Side-chain changes in a minibinder against an Enterobacteriaceae histidine kinase

The starting design was a 79-residue minibinder that laid its first strand alongside a strand of the target and set a helix against the target's helices. The target was a histidine kinase from Enterobacteriaceae, possibly just one domain of it. All structures and binding outcomes described here were computed, not measured.

Target sequence: MTTITLVNEKNSTGNPFSAHMLCEQRAIQEITYELLQSQQHVSNKDIIAKLIEKLETEKDVVQLDIYRNTLEAVLFQTPDDI

Starting design: SPSPLKALIITFTDENGREAMRATIYARFPSEEVEREAMELAQREADEIERRYRLGSPSAWDAVMRMMLKVVRLIEAAQ

Predicted structure:
């Protein structure tokens, strides 16, 4: 059964307890939230740019693997830059 | 006036009534119509995921990530 709700962000019950969330999905969620603190809208291109920044600065090899896999998924889903 | 930041929360519940997966999409929506369209797209994709995949499996999680990106793209296109 699938439940879909739309709430103001401040009223969301954040999900630190979703132990089943794939690390790459969590990376997308966190990057999107981060971007929305400083801009009104987020595109897949914005997510790609942020992932590239994180790949350039991250030192933890596990986290780097997560960012690489996430970038691959977003690129597969995103059409060529027009 | 910027539109408020919202969270679109998609929760998959298994046959035991337990949360199997959850996706959260943060966005500012340009209108209530786009909110409704995003919820409808998410519902269609989520129903397909439940039908096609074992909830909690790696392939189900891959499908959830693709759903999230489709919804982001829908919202972006409506700007």
């Amino acid at each position: 059964m699938t439940t879909i709700t739309l709430v103001n962000e401040k009223n969301s019950t954040g999900n630190p307890f979703s132990a089943h969330m794939l690390c790459e999905q969590r990376a997308i969620q966190e990057i999107t939230y981060e971007l929305l603190q400083s801009q009104q809208h987020v595109s897949n291109k914005d997510i790609i740019a942020k992932l590239i920044e994180k790949l350039e600065t991250e030192k933890d090899v596990v986290q780097l693997d997560i960012y690489r896999n996430t970038l691959e998924a977003v690129l597969f889903q995103t059409p060529d830059d027009i | 006036s910027p539109s408020p930041l919202k969270a679109l929360i998609i929760t998959f519940t298994d046959e035991n009534g337990r949360e199997a997966m959850r996706a959260t999409i943060y966005a500012r929506f340009p209108s209530e119509e786009v909110e409704r369209e995003a919820m409808e797209l998410a519902q269609r994709e989520a129903d397909e995921i439940e039908r096609r995949y074992r909830l909690g499996s790696p392939s189900a999680w891959d499908a959830v990530m693709r759903m999230m990106l489709k919804v982001v793209r829908l919202i972006e296109a409506a700007q």

Binder L5, A7, I9, T11 and T13 made backbone hydrogen bonds with target E9, V7, T5, T3 and M1, respectively. Binder L8, I10, F29 and M39 covered target I4 and L6. On the binder's second helix, W61, M65, M68 and L69 met a surface that included target L22, Q25, I28 and V74. Each design below was compared with its parent, the best design up to that point.

The first design carried F12N/E19N. Binder F12 had packed on target T2, while binder E19 only grazed target S18 and H20. The modelled interaction got weaker, and no reliable pose emerged. Losing an aromatic ring from the pairing strand may have loosened the packing there, but the effects of the two changes could not be separated.

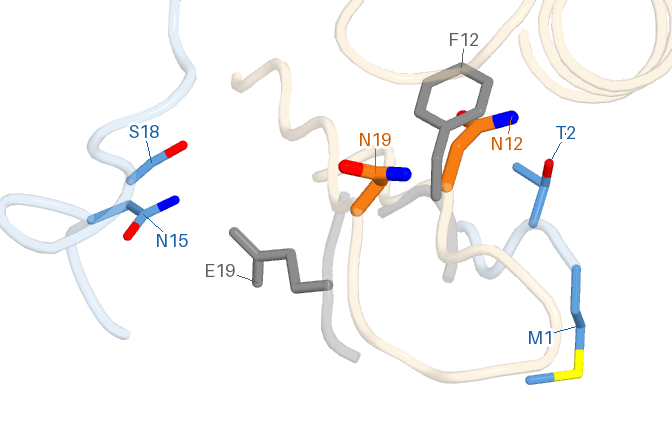
F12N/E19N laid onto the parent's pose near target M1, T2, N15 and S18, with old side chains in gray, new ones in orange and target residues in blue. Throughout, dashed lines are the polar contacts of just the one model drawn; the description keeps to bonds found in a majority of the models.

L5R replaced a loop leucine that paired its backbone with target E9 and packed on E9, Y33 and L36. Predicted affinity was lower, and the binder could not be placed with confidence. Although arginine could in principle pair with the glutamate, its charged tip was probably a poor match for the target's tyrosine and leucine.

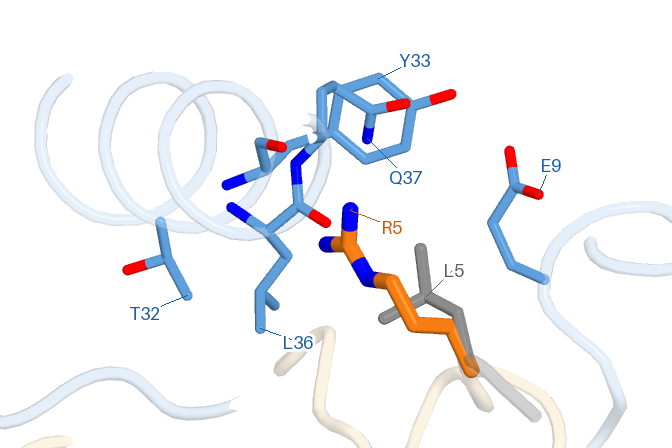
L5R overlaid on the parent's pose, with target E9, Y33 and L36.

T11D changed a strand residue that bonded to target T3 through its backbone. It was predicted to be harmless, though no improvement. D11 kept that bond, and elsewhere binder T24 and R73 gained hydrogen bonds to target Q29 and Q77. A main-chain contact depends little on the side chain, which likely explained the tolerance. The parent was retained.

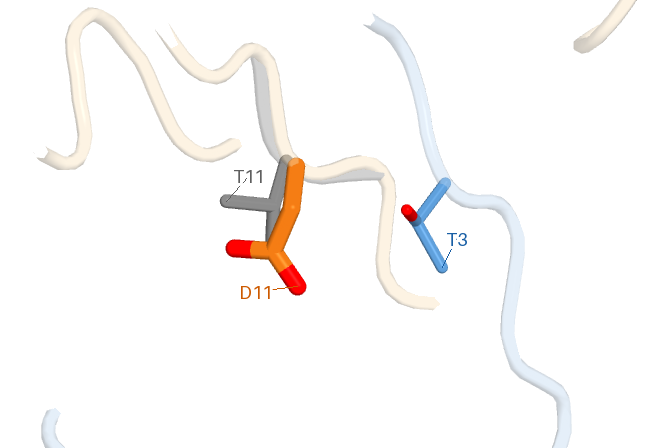
T11D beside target T3.

W61H altered the second helix, where the tryptophan had rested on target H20, M21, L22 and Q25. The modelled interaction got stronger. H61 still packed on H20 and L22, gave up M21 and formed a hydrogen bond with Q25. A smaller, more polar ring may have suited this partly polar patch better. This design became the parent.

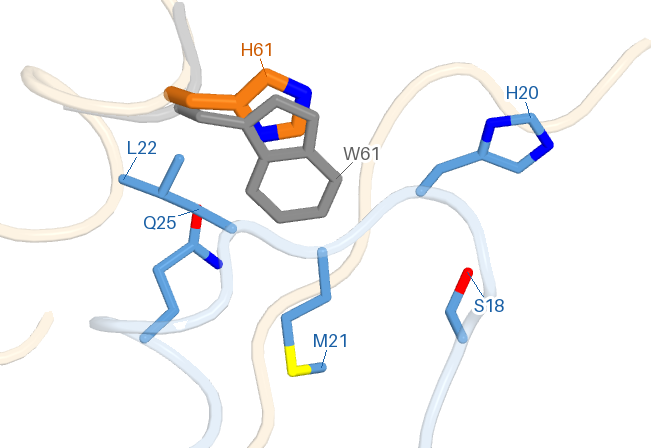
W61H among target H20, M21, L22 and Q25.

L5H put a histidine in place of the leucine that lay against target E9, Y33 and L36. This design was a much poorer predicted binder, with no dependable pose. A polar, rigid ring probably could not reproduce leucine's nonpolar fit against Y33 and L36.

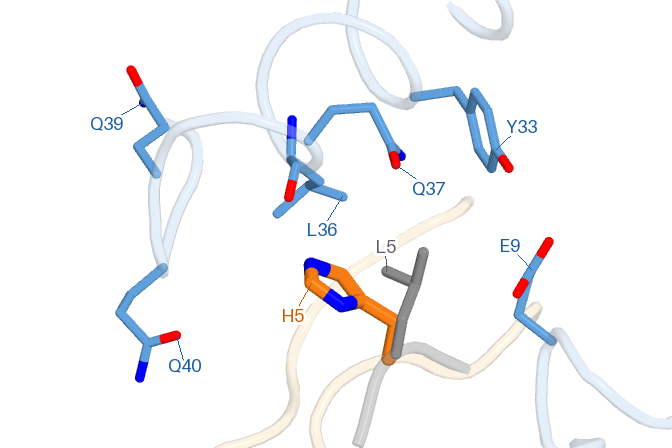
L5H superimposed on the parent's pose, near target E9, Y33 and L36.

L5R was then tried on the H61 parent, again removing the leucine that touched target E9, Y33 and L36. Predicted affinity fell steeply, and the placement was once more uncertain. Arginine had now lost in both backgrounds, which supported the inference that this site disfavored a charged side chain.

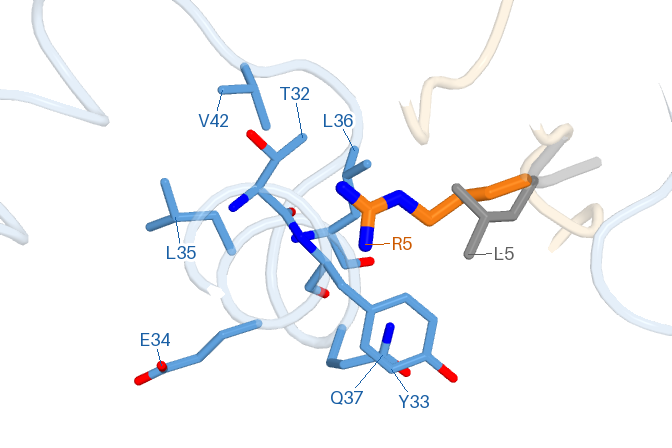
L5R laid onto the parent's pose, near target T32, Y33, L36 and Q37.

A23E/E50D changed a loop and the first helix together. Binder A23 had just brushed target Q25, whereas binder E50 packed on target M1 and hydrogen bonded to its backbone and to T2. The pair was computed to be highly unfavorable and gave no trustworthy pose. The shorter aspartate may have failed to reach the start of the target chain, or the new charge may have disturbed the loop.

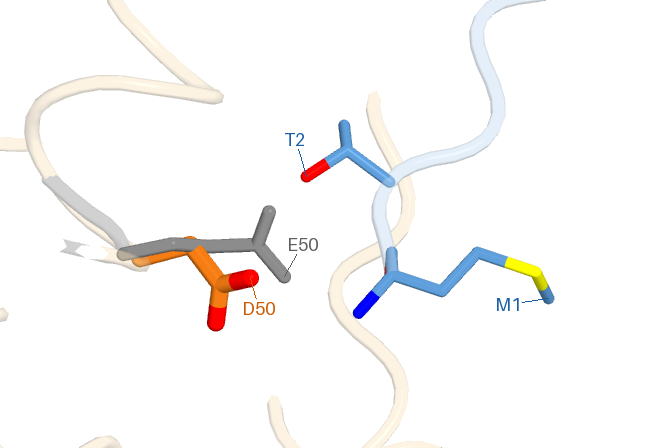
E50D overlaid on the parent's pose, with target M1 and T2.

In I10R/R73K, the binder's isoleucine had packed on target I4 and its arginine had hydrogen bonded to target Q77. The modelled interaction got much weaker, and the complex was not confidently resolved. A charge in the hydrophobic cover over I4 was a plausible cause, although the lysine could also have contributed.

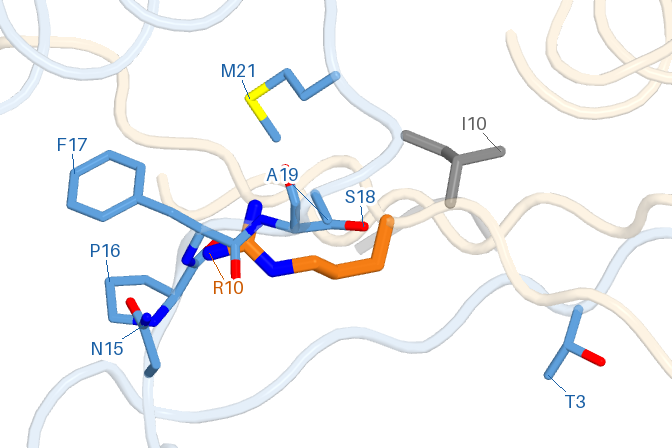
I10R superimposed on the parent's pose, near target T3, P16, F17 and M21.

F29E exchanged a loop phenylalanine that packed on target L6 for glutamate. The change was predicted to be very harmful, leaving no reliable pose. A carboxylate is costly to bury against leucine, and the lost ring may also have supported the binder's own fold.

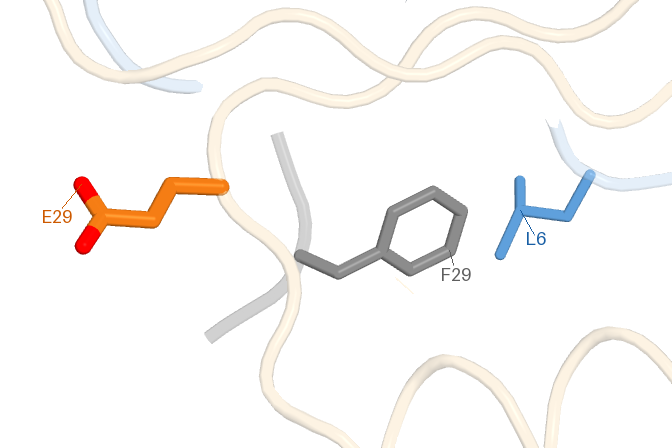
F29E laid onto the parent's pose, next to target L6.

L69F/V72I enlarged two residues on the second helix. Binder L69 had packed on target I28, V74 and Q77, and binder V72 had only light contact with target V42, N44 and I47. The result was a better predicted binder. F69 kept the leucine's partners, added target N44 and A73, and made a backbone hydrogen bond to N44, while I72 packed on target S43. Elsewhere, binder E19 and R22 engaged target H20, and binder M65 left target A73. Fuller packing between the helices may have helped, though this design alone could not show which change mattered. Both were carried forward.

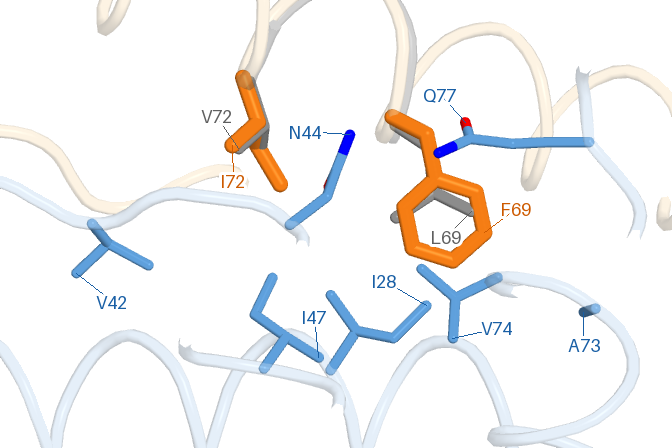
L69F/V72I among target I28, V42, N44, I47, A73, V74 and Q77.

A27S changed a second-strand alanine that lay at the fringe of target L36. Predicted affinity was essentially unchanged. The serine was just as peripheral, so it presumably had little to gain or disrupt, although binder R22 lost its backbone bond to target H20. The change was not kept.

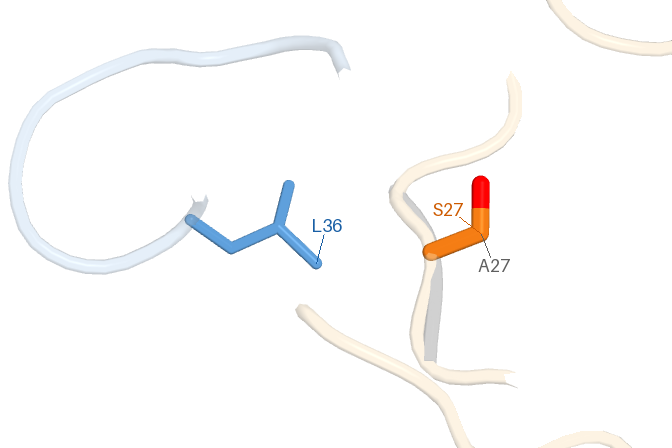
A27S near target L6's neighboring helix residue L36.

F69L restored the original leucine while keeping I72, removing the ring that touched target I28, N44, A73, V74 and Q77. The reversal was computed to be about neutral. L69 packed on I28, V74 and Q77, and binder M65 regained target A73 while losing Q25. Phenylalanine was therefore not needed to hold the earlier predicted gain, which suggested that V72I had contributed. The parent kept F69.

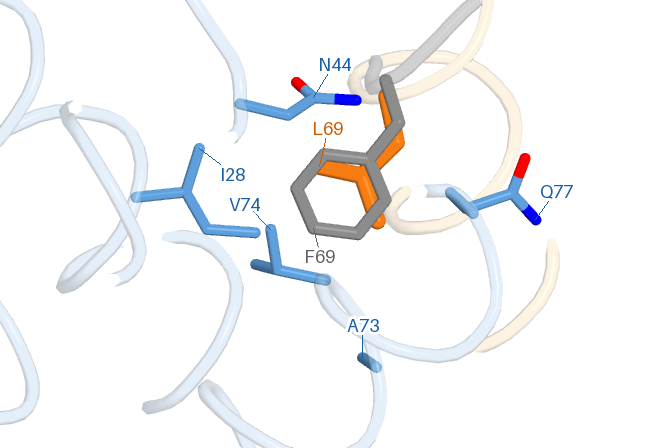
F69L with target I28, N44, A73, V74 and Q77.

K6R/A42V involved a binder lysine that packed on target L6 and V7 and an alanine that scarcely reached target I4. The modelled interaction stayed about as strong. R6 added hydrogen bonds to target N8 and the V7 backbone, V42 packed on I4, and binder F12 picked up target T2. However, binder L8 lost target I4 and binder M65 lost target I28, so gains and losses may have cancelled. Neither change was adopted.

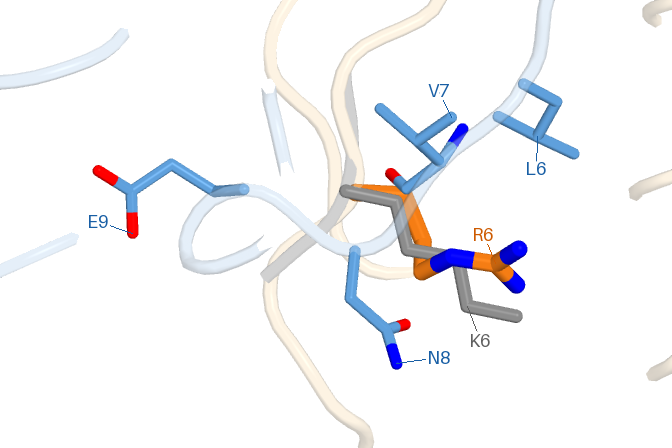
K6R alongside target L6, V7, N8 and E9.

I9R changed a strand residue whose backbone paired with target T5. This design was neither a better nor a poorer predicted binder. R9 preserved the pairing, though binder L8 and M65 lost their packing on target I4 and I28, respectively. As at binder position 11, a contact made through the backbone seemed to leave room for a charged side chain. The parent stood.

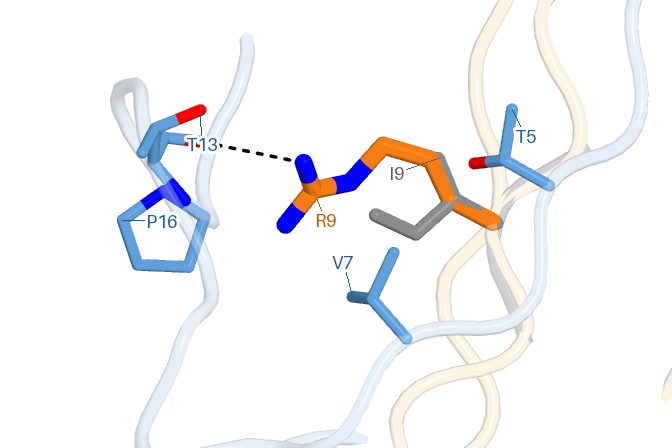
I9R near target T5, V7, T13 and P16.

L5Y introduced tyrosine where the leucine met target E9, Y33 and L36. Predicted affinity was lower. Y5 nevertheless kept the backbone pairing and all those packing partners. Binder R28 gained a bond to the backbone of target Q39, and binder Y26 lost contact with target E9. The contacts did not clearly explain the decline, but together with arginine and histidine, the result suggested a preference for a compact aliphatic side chain.

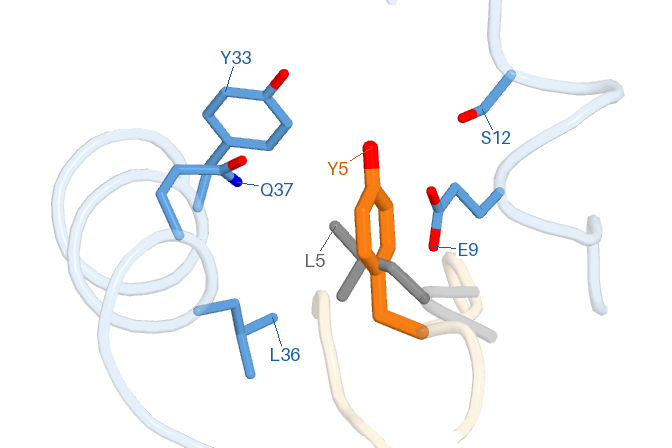
L5Y against target E9, Y33 and L36.

I72Y replaced the isoleucine that packed on target S43. It made no appreciable difference to the modelled interaction. Y72 reached target T32 instead, packing on it and forming a hydrogen bond. The position apparently could trade one partner for another, and I72 remained in the parent.

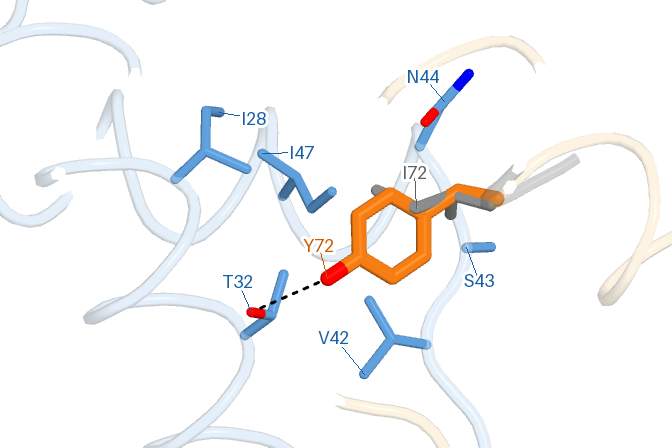
I72Y among target I28, T32, S43 and I47.

E76P placed proline in the second helix, where the glutamate had packed on target S43. It was computed to be strongly unfavorable, and no confident placement was found. Proline lacks the amide hydrogen that a helix needs, so it probably distorted this end of the binding surface.

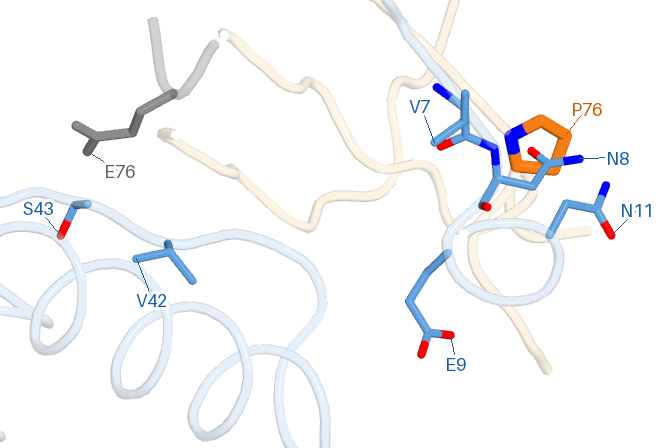
E76P overlaid on the parent's pose, with target residues including V42 and S43.

A23P placed proline in a loop, at an alanine that had no consistent contact with the target in this parent. The modelled interaction got much stronger. P23 itself only skimmed target Q25. Elsewhere, binder R28 bonded to the backbone of target Q39, binder M65 packed on target A73 and binder F69 reached target I47, while binder E19 let go of target S18 and H20. The proline's own contact could not explain the gain, but it may have stiffened the loop in a shape that seated the binder better. The change was kept.

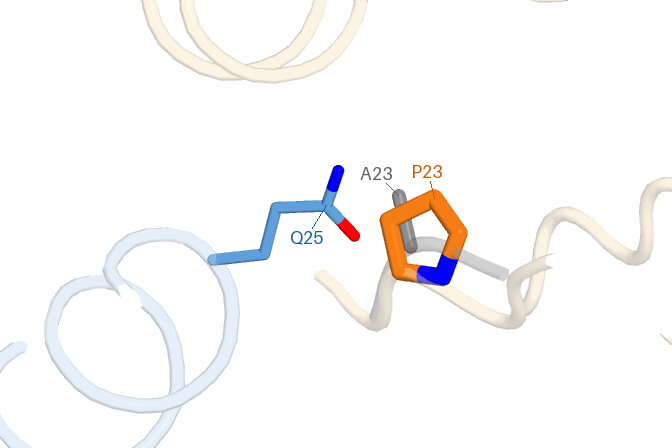
A23P near target Q25.

That design, carrying A23P/W61H/L69F/V72I, was the best overall. It was a far better predicted binder than the start, and its interface was modelled with confidence.

Final design: SPSPLKALIITFTDENGREAMRPTIYARFPSEEVEREAMELAQREADEIERRYRLGSPSAHDAVMRMMFKVIRLIEAAQ

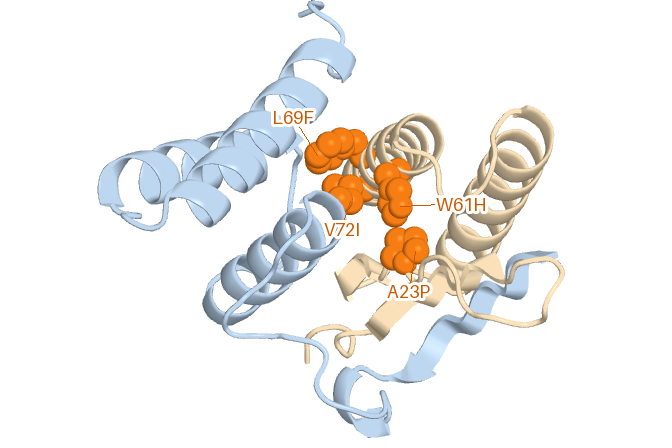
The whole final complex, with the target in pale blue, the binder in pale orange and the side chains that differ from the start as orange spheres.

For this target, the predictions favored a binder strand paired along target M1 to E9, with hydrophobic side chains covering I4 and L6. Leucine was preferred at binder position 5, against target Y33 and L36, over arginine, histidine and tyrosine. The predictions also favored keeping F29 and, less certainly because they were changed only in pairs, I10, F12 and E50. Binder positions 9 and 11, which bonded through the backbone, accepted charge.

On the helical side, the predictions favored histidine over tryptophan at binder position 61, beside target Q25. Leucine or phenylalanine served at binder position 69, against target I28 and V74, and isoleucine or tyrosine at position 72. Proline was favored in the binder's loop at position 23 but disfavored in its helix at position 76. The models also argued against putting charge on the hydrophobic contacts, and extra hydrogen bonds did not by themselves raise predicted affinity.